The starting design is a 74-residue helical minibinder set against a four helix bundle protein from Cytophagales, or possibly one domain of it.

Target sequence: MAKVTKFEDLKCWQLARKLTCEIFRMSREGELAKDFDTKSQFKRAGLSIMNNIAEGFGRYSNKDFLKFLDYSVASCLEVKSMSYVLLDVEYFSRDRIENLQSQTEETKATILALIKYLRNK

Starting design: SILELLGALIMALFGNVKIAKKYTKQFAKAKTKEGAIAVRERVVKEYKEIIEKIPEELLEDFKELVEKFAKKFD

Predicted starting complex, target first:
Amino acid sequence: MAKVTKFEDLKCWQLARKLTCEIFRMSREGELAKDFDTKSQFKRAGLSIMNNIAEGFGRYSNKDFLKFLDYSVASCLEVKSMSYVLLDVEYFSRDRIENLQSQTEETKATILALIKYLRNK
Amino acid sequence: SILELLGALIMALFGNVKIAKKYTKQFAKAKTKEGAIAVRERVVKEYKEIIEKIPEELLEDFKELVEKFAKKFD
């Protein structure tokens, strides 16, 4: 049986999905759960990473795919940027924020590697 | 370089810096066409379950890129 290619099989999407699940778990905890505007932006940033990968994959050209992958990288940066405020206002421990940042960096690095490959092949 | 592109593709396929560095280093150390092909065969064998879930276009790209890399030993 021929193997069917789909965005669910992309490693960067799988990592983005796991990252988004952690963001949603964090959004249900402590003071962040009560900070409606902040948790809304936090969750949107996570969803944007995974959804831009999926939408870009559905496009007809590598040029369009690369554009959406760039949007996903930007959303990774948004998550990281917000994580510093979550640390500074003490919504989460340093260990929890450092783990989130590490997970975000791995997701971003995987997207960037795909961008580098697609752009230079 | 083709080696840099191999590293990027391995990273994109696995989402794991340690795996990408390990096999990029093995490709860099290959001295023959057969050695380079053997590195790819080790990747496929060691990570069979992950490889089976990778988009086929990217798997074919990986094979072709290794063959292109190996041509430097011709």
């Amino acid at each position: 049986m021929a193997k069917v290619t789909k965005f669910e099989d992309l490693k960067c999407w799988q990592l983005a999905r796991k990252l988004t699940c952690e963001i949603f778990r964090m959004s249900r905890e402590g003071e962040l759960a009560k900070d409606f505007d902040t948790k809304s932006q936090f969750k949107r940033a996570g969803l944007s990473i995974m959804n831009n990968i999926a939408e870009g994959f559905g496009r007809y050209s590598n040029k369009d795919f690369l554009k959406f992958l760039d949007y996903s990288v930007a959303s990774c940066l948004e998550v990281k940027s917000m994580s510093y405020v979550l640390l500074d206002v003490e919504y989460f421990s340093r260990d929890r924020i450092e783990n989130l940042q590490s997970q975000t960096e791995e997701t971003k690095a995987t997207i960037l590697a795909l961008i580098k490959y697609l752009r230079n092949k | 370089s083709i080696l840099e592109l191999l590293g990027a593709l391995i990273m994109a396929l696995f989402g794991n810096v340690k795996i990408a560095k390990k096999y990029t280093k093995q490709f860099a150390k290959a001295k023959t066409k057969e050695g380079a092909i053997a590195v790819r065969e080790r990747v496929v064998k060691e990570y069979k379950e992950i490889i089976e879930k990778i988009p086929e276009e990217l798997l074919e790209d990986f094979k072709e890129l290794v063959e292109k890399f190996a041509k430097k030993f011709d």

Every structure and binding effect described here is computed, not measured.

The binder's first helix lies along the target's C-terminal helix, with binder Leu5, Ala8, Leu9, Met11 and Ala12 covering the stretch from target Ala109 to Asn120. Binder Glu52, Ile54, Pro55 and Glu56 meet the target's N-terminal segment, and binder Asp61 reaches target Tyr117 and Lys121. Each candidate is made from the working design, the best so far.

## Candidate 1

The swaps are p.Glu52His and p.Leu58Ala. The backbone of binder Glu52 hydrogen-bonds to target Lys3, while Leu58 grazes target Leu10 and Tyr117. This binder is predicted to bind far more weakly than the working design. No reliable pose emerges, though shortening the leucine may remove hydrophobic support near the tyrosine.

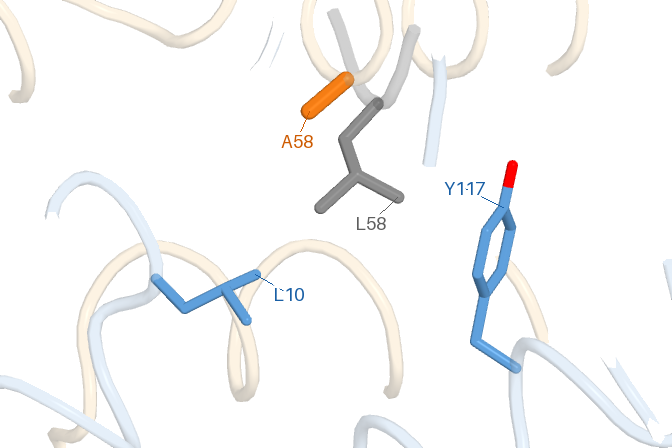
The p.Leu58Ala swap, with the old side chain gray, the new one orange, and target Leu10 and Tyr117 blue. The close-ups each come from a single predicted structure, whose polar contacts are dashed; some don't hold up in repeat predictions, and the text doesn't count them.

## Candidate 2

This candidate combines p.Ala8Val, p.Glu52Ile and p.Lys53Pro. Binder Ala8 rests against target Lys116, Glu52 bonds to target Lys3, and Lys53 brushes target Lys3 and Asp9. The modelled complex holds far less tightly, and its geometry is uncertain. Branched valine may crowd the interface, and proline could distort the binder's fourth helix.

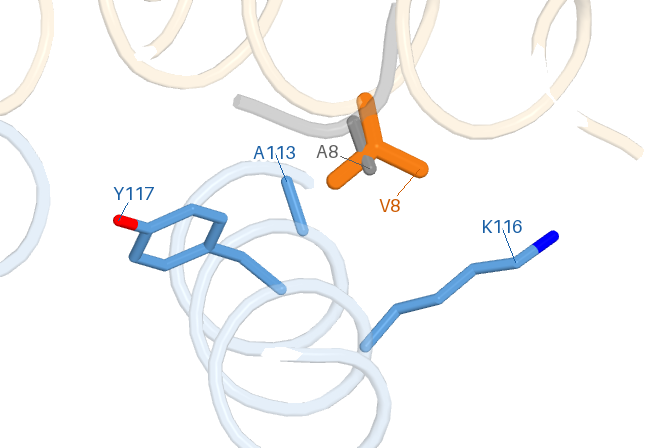
The p.Ala8Val swap beside target Ala113, Lys116 and Tyr117.

## Candidate 3

Here p.Glu4Ile accompanies p.Leu58His and p.Leu59Tyr. Binder Glu4 skims target Lys116, Leu58 grazes target Leu10 and Tyr117, and Leu59 has no consistent target partner. With these swaps, predicted binding appears greatly diminished. The binder cannot be placed reliably, perhaps because polar rings disturb packing around its fifth helix.

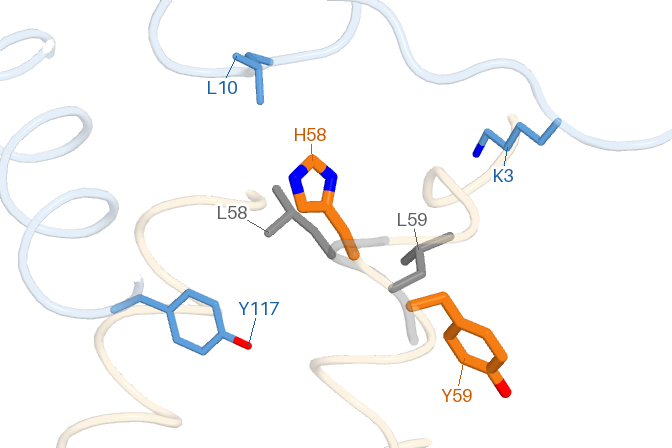
The p.Leu58His and p.Leu59Tyr swaps, overlaid on the earlier pose near target Lys3, Leu10 and Tyr117.

## Candidate 4

The swaps are p.Val39Ala, p.Ile51Val and p.Pro55Ala. Binder Val39 lacks a lasting target contact, Ile51 just reaches target Lys3, and Pro55 sits against target Thr5 and Asp9. For this variant, computed binding strength shrinks sharply, leaving no dependable pose. Losing proline may loosen its loop, and the other swaps could thin the binder's core.

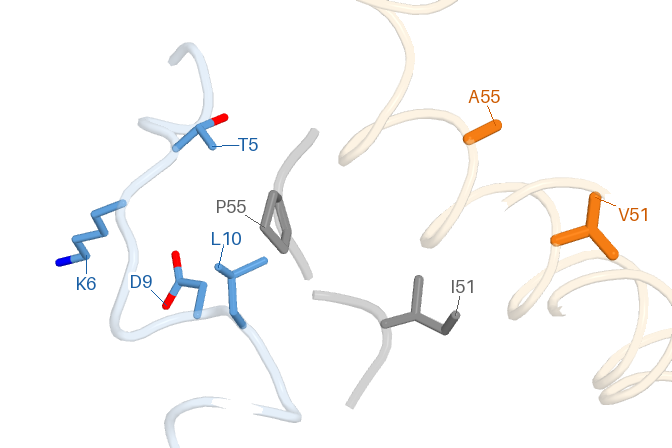
The p.Pro55Ala and p.Ile51Val swaps, overlaid on the earlier pose near target Thr5 and Asp9.

## Candidate 5

This candidate pairs p.Glu4Ile with p.Glu57Tyr. The two binder glutamates lightly touch target Lys116 and Thr5, respectively. This binder is expected to bind more weakly than the working design. Binder Ile4 remains marginal, and Tyr57 packs against target Phe57. However, binder Pro55 loses target Thr5, and binder Lys53 approaches the like-charged target Lys6, which may outweigh the aromatic gain.

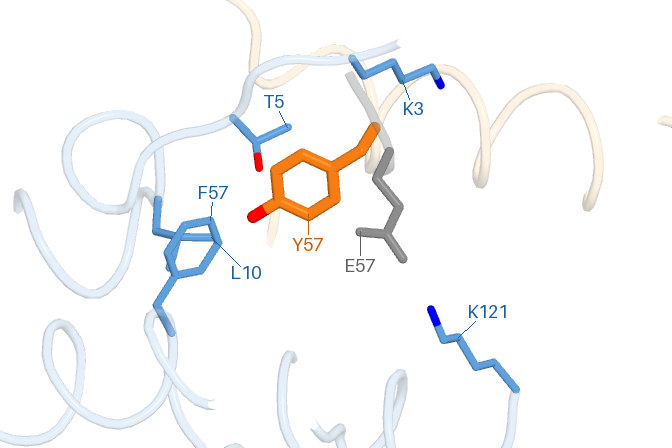
The p.Glu57Tyr swap with target Thr5, Phe57 and Lys121.

## Candidate 6

The swaps p.Lys53Gln and p.Pro55Leu replace the lysine bordering target Lys3 and Asp9 and the proline against target Thr5 and Asp9. The complex is predicted to be far less tight. Its contacts are unresolved, but leucine probably cannot reproduce proline's backbone constraint.

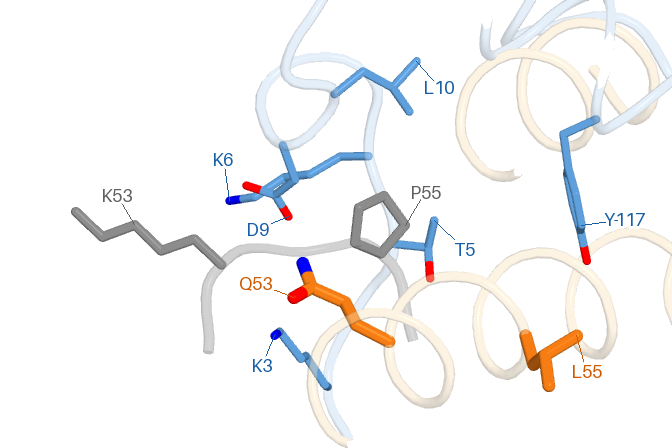
The p.Pro55Leu and p.Lys53Gln swaps, overlaid on the earlier pose near target Lys3, Thr5 and Asp9.

## Candidate 7

Here p.Glu52Trp, p.Pro55Met and p.Glu56Gln come together. Both binder glutamates engage target Lys3, and the proline meets target Thr5 and Asp9. With these swaps, modelled binding appears much reduced, with no settled pose. Removing two negative charges near a lysine may compound the loss of loop rigidity.

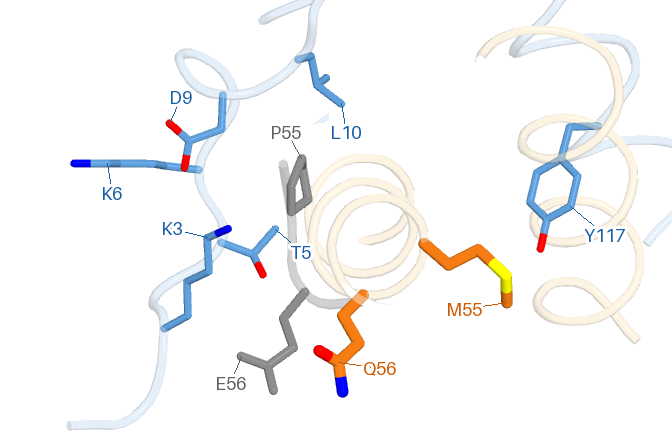
The p.Pro55Met and p.Glu56Gln swaps, overlaid on the earlier pose near target Lys3, Thr5 and Asp9.

## Candidate 8

The swaps are p.Leu5Phe, p.Lys53Tyr and p.Ile54Met. Binder Leu5 lies against target Tyr117 and Asn120, Lys53 brushes target Lys3 and Asp9, and the Ile54 backbone hydrogen-bonds to target Lys3. Predicted binding strength falls steeply. No trustworthy arrangement results, possibly because the aromatic rings crowd the two contact patches.

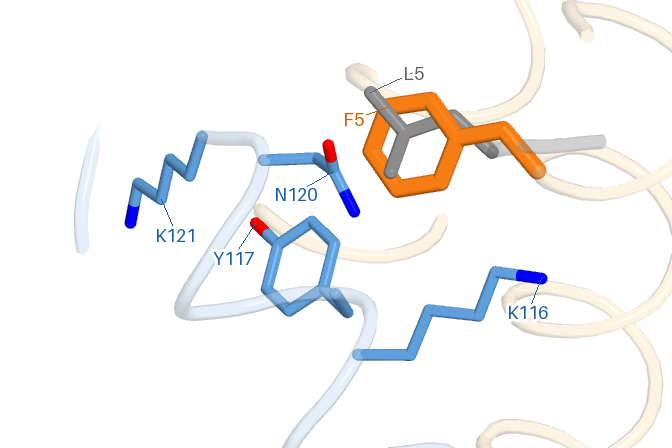
The p.Leu5Phe swap beside target Tyr117 and Asn120.

## Candidate 9

This candidate carries p.Leu5Ile and p.Asn16Gln. Binder Leu5 contacts target Tyr117 and Asn120, while Asn16, in a loop, skims target Glu106. This binder is computed to bind far more weakly. Both new residues keep those contacts, but binder Pro55 loses target Asp9 and binder Lys53 nears target Lys6. These modest shifts do not readily explain so large a drop.

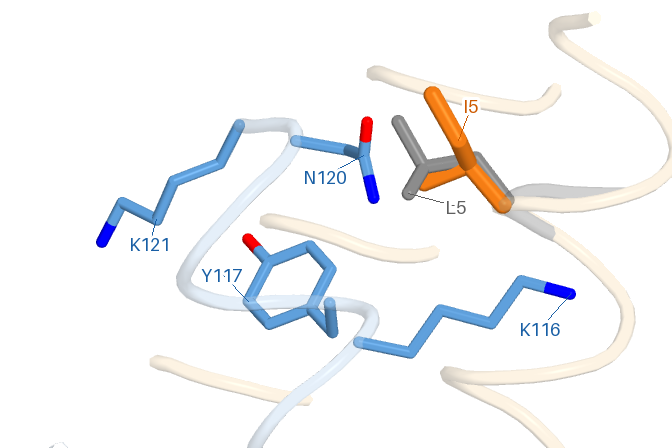
The p.Leu5Ile swap beside target Tyr117 and Asn120.

## Candidate 10

The swaps are p.Leu5Glu, p.Ile54Val and p.Asp61Leu. Binder Leu5 meets target Tyr117 and Asn120, and Ile54 bonds to target Lys3. Binder Asp61 packs against and hydrogen-bonds to target Tyr117, and forms a salt bridge with target Lys121. The modelled complex is far less tight and has no clear geometry. Leucine can make neither of aspartate's polar interactions, a plausible part of the loss.

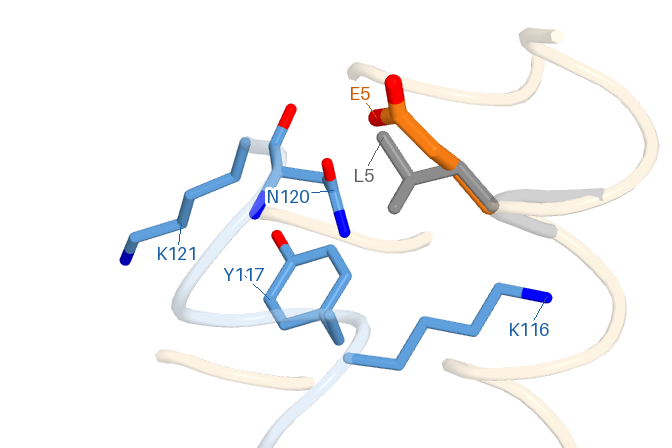
The p.Leu5Glu swap, overlaid on the earlier pose near target Tyr117 and Asn120.

## Candidate 11

Here p.Ala8Leu joins p.Gly15Ser and p.Leu58Met. Binder Ala8 abuts target Lys116, Gly15 skirts target Lys11, Leu15, Glu106 and Thr110, and Leu58 grazes target Leu10 and Tyr117. With these swaps, predicted binding appears heavily diminished. Placement is uncertain, but enlarging two small residues may prevent a close approach.

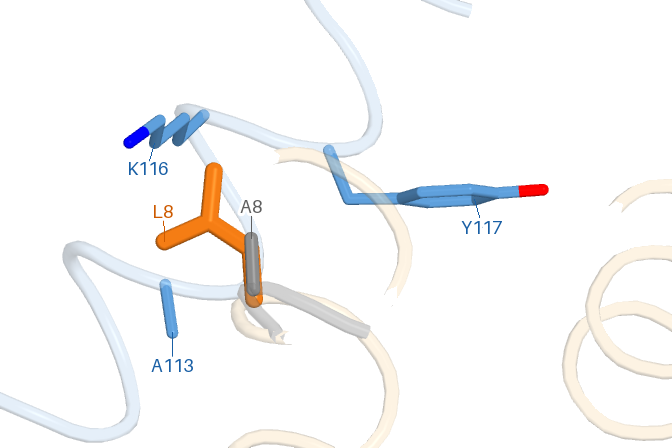
The p.Ala8Leu swap, overlaid on the earlier pose near target Ala113, Lys116 and Tyr117.

## Candidate 12

The swaps are p.Ala8Met, p.Ile51Trp and p.Pro55Asn. Binder Ala8 meets target Lys116, Ile51 just reaches target Lys3, and Pro55 rests on target Thr5 and Asp9. Computed binding strength shrinks greatly, without a credible pose. This fits a preference for alanine and proline here, although neither is tested alone.

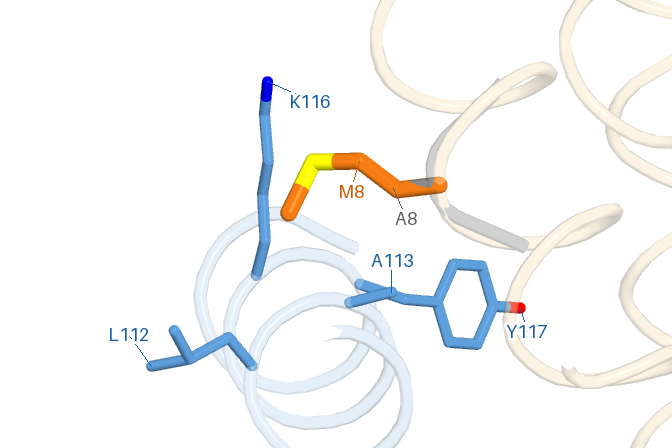
The p.Ala8Met swap, overlaid on the earlier pose near target Leu112, Ala113 and Lys116.

## Candidate 13

This candidate combines p.Leu5Gln, p.Phe14Leu and p.Ile54Ala. Binder Leu5 contacts target Tyr117 and Asn120, Phe14 brushes target Lys11, and the Ile54 backbone bonds to target Lys3. This binder is predicted to bind more strongly and becomes the working design, carrying all three swaps forward.

Binder Gln5 keeps only target Asn120, Leu14 still brushes target Lys11, and Ala54 has no persistent target contact. Elsewhere, binder Val17 gains a backbone hydrogen bond to target Glu106. Glutamine's neutral amide may suit the neighboring asparagine, or the binder may settle differently, but no single swap can be credited.

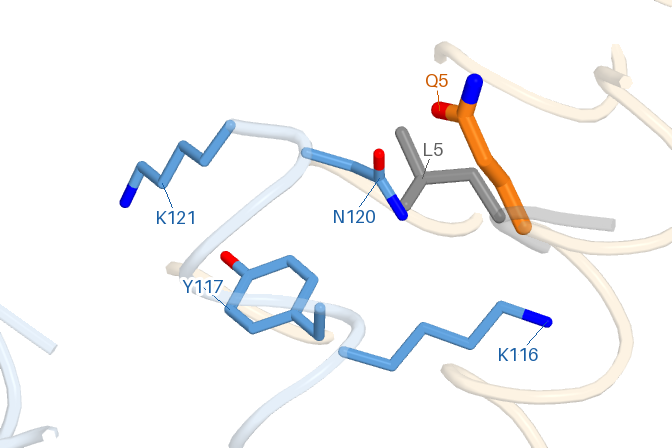
The p.Leu5Gln swap beside target Tyr117 and Asn120.

## Candidate 14

The swaps are p.Leu9Phe and p.Lys53His. Binder Leu9 presses against target Tyr117, and Lys53 now skims only target Asp9. The complex is expected to hold far less tightly than that of the new working design. With the pose unresolved, crowding between the phenylalanine and tyrosine rings is only a possibility.

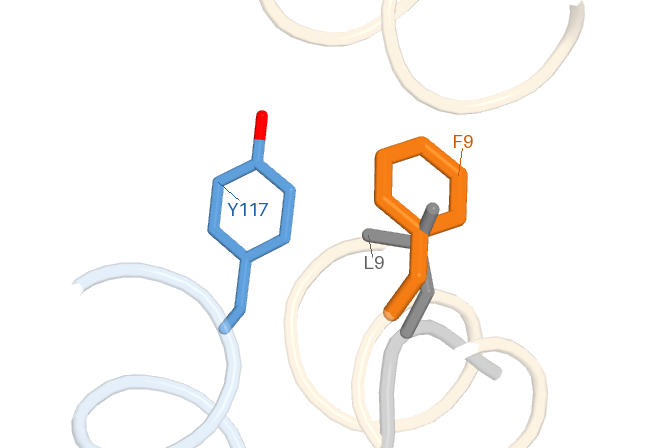
The p.Leu9Phe swap beside target Tyr117.

## Candidate 15

Here p.Glu57Trp accompanies p.Leu58Val. In the working design, binder Glu57 forms a salt bridge with target Lys121, and Leu58 lies against target Tyr117. With these swaps, modelled binding appears sharply diminished, and no reliable placement remains. Tryptophan cannot supply the charge, and valine may be too short to reach the tyrosine.

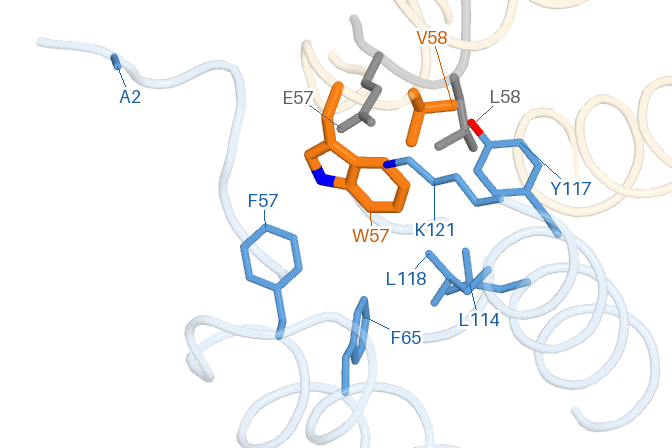
The p.Glu57Trp and p.Leu58Val swaps with target Phe57, Tyr117 and Lys121.

## Candidate 16

The swaps are p.Glu4Asn and p.Val17Met. Binder Glu4 skims target Lys116, and Val17, in the second helix, bonds through its backbone to target Glu106. For this variant, predicted binding strength grows, and both swaps are kept. Binder Asn4 remains marginal, while Met17 retains the hydrogen bond and adds packing against target Glu106 and Ala109. Methionine's longer, flexible side chain may extend the interface, though its effect is not isolated.

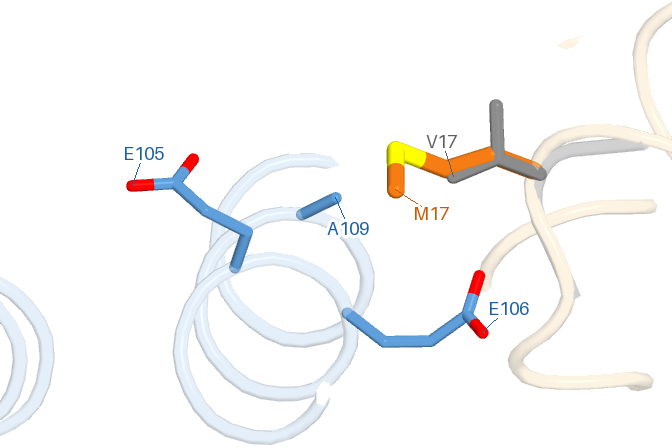
The p.Val17Met swap beside target Glu105, Glu106 and Ala109.

## The final design

Candidate 16 is the best overall, with far stronger predicted binding than the start and a confidently modelled interface. It carries p.Glu4Asn, p.Leu5Gln, p.Phe14Leu, p.Val17Met and p.Ile54Ala.

Final sequence: SILNQLGALIMALLGNMKIAKKYTKQFAKAKTKEGAIAVRERVVKEYKEIIEKAPEELLEDFKELVEKFAKKFD

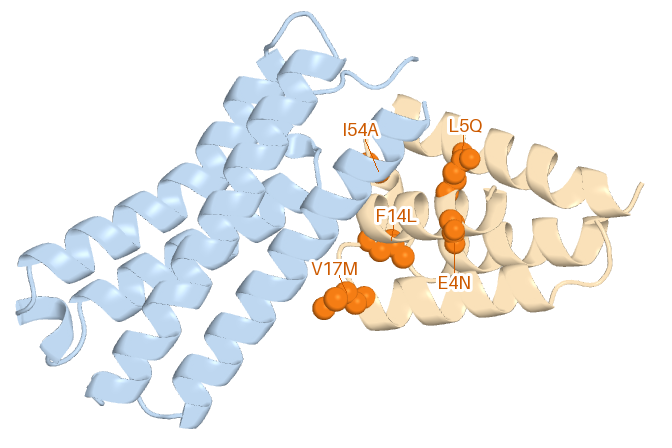
The final complex, with the target pale blue, the binder pale orange, and side chains that differ from the start as orange spheres.

## What the target wants

Along the target's C-terminal helix, the predictions favor a close-fitting, mostly nonpolar face. Small binder Ala8 meets target Lys116, and Ala12 meets target Ala113 and Leu114. Binder Met11 covers target Ala109, Thr110 and Ala113. At the ends, the favored design places a neutral polar Gln5 by target Asn120 and a long Met17 by target Glu106.

Around target Tyr117, they favor aliphatic binder Leu9 and Leu58 and a hydrogen-bonding Asp61, with acidic binder Glu57 pairing with target Lys121. At the target's N-terminus, they favor rigid binder Pro55 against target Thr5 and Asp9. Target Lys3 is held by binder Glu56 and the backbones of binder Glu52 and Ala54, the latter bond reappearing in the final model.

The predictions argue against enlarging binder Ala8 or Leu9 and against replacing binder Glu52, Lys53, Pro55, Leu58 or Asp61. Every such candidate fares far worse, though always with other swaps present, so these cautions are inferences.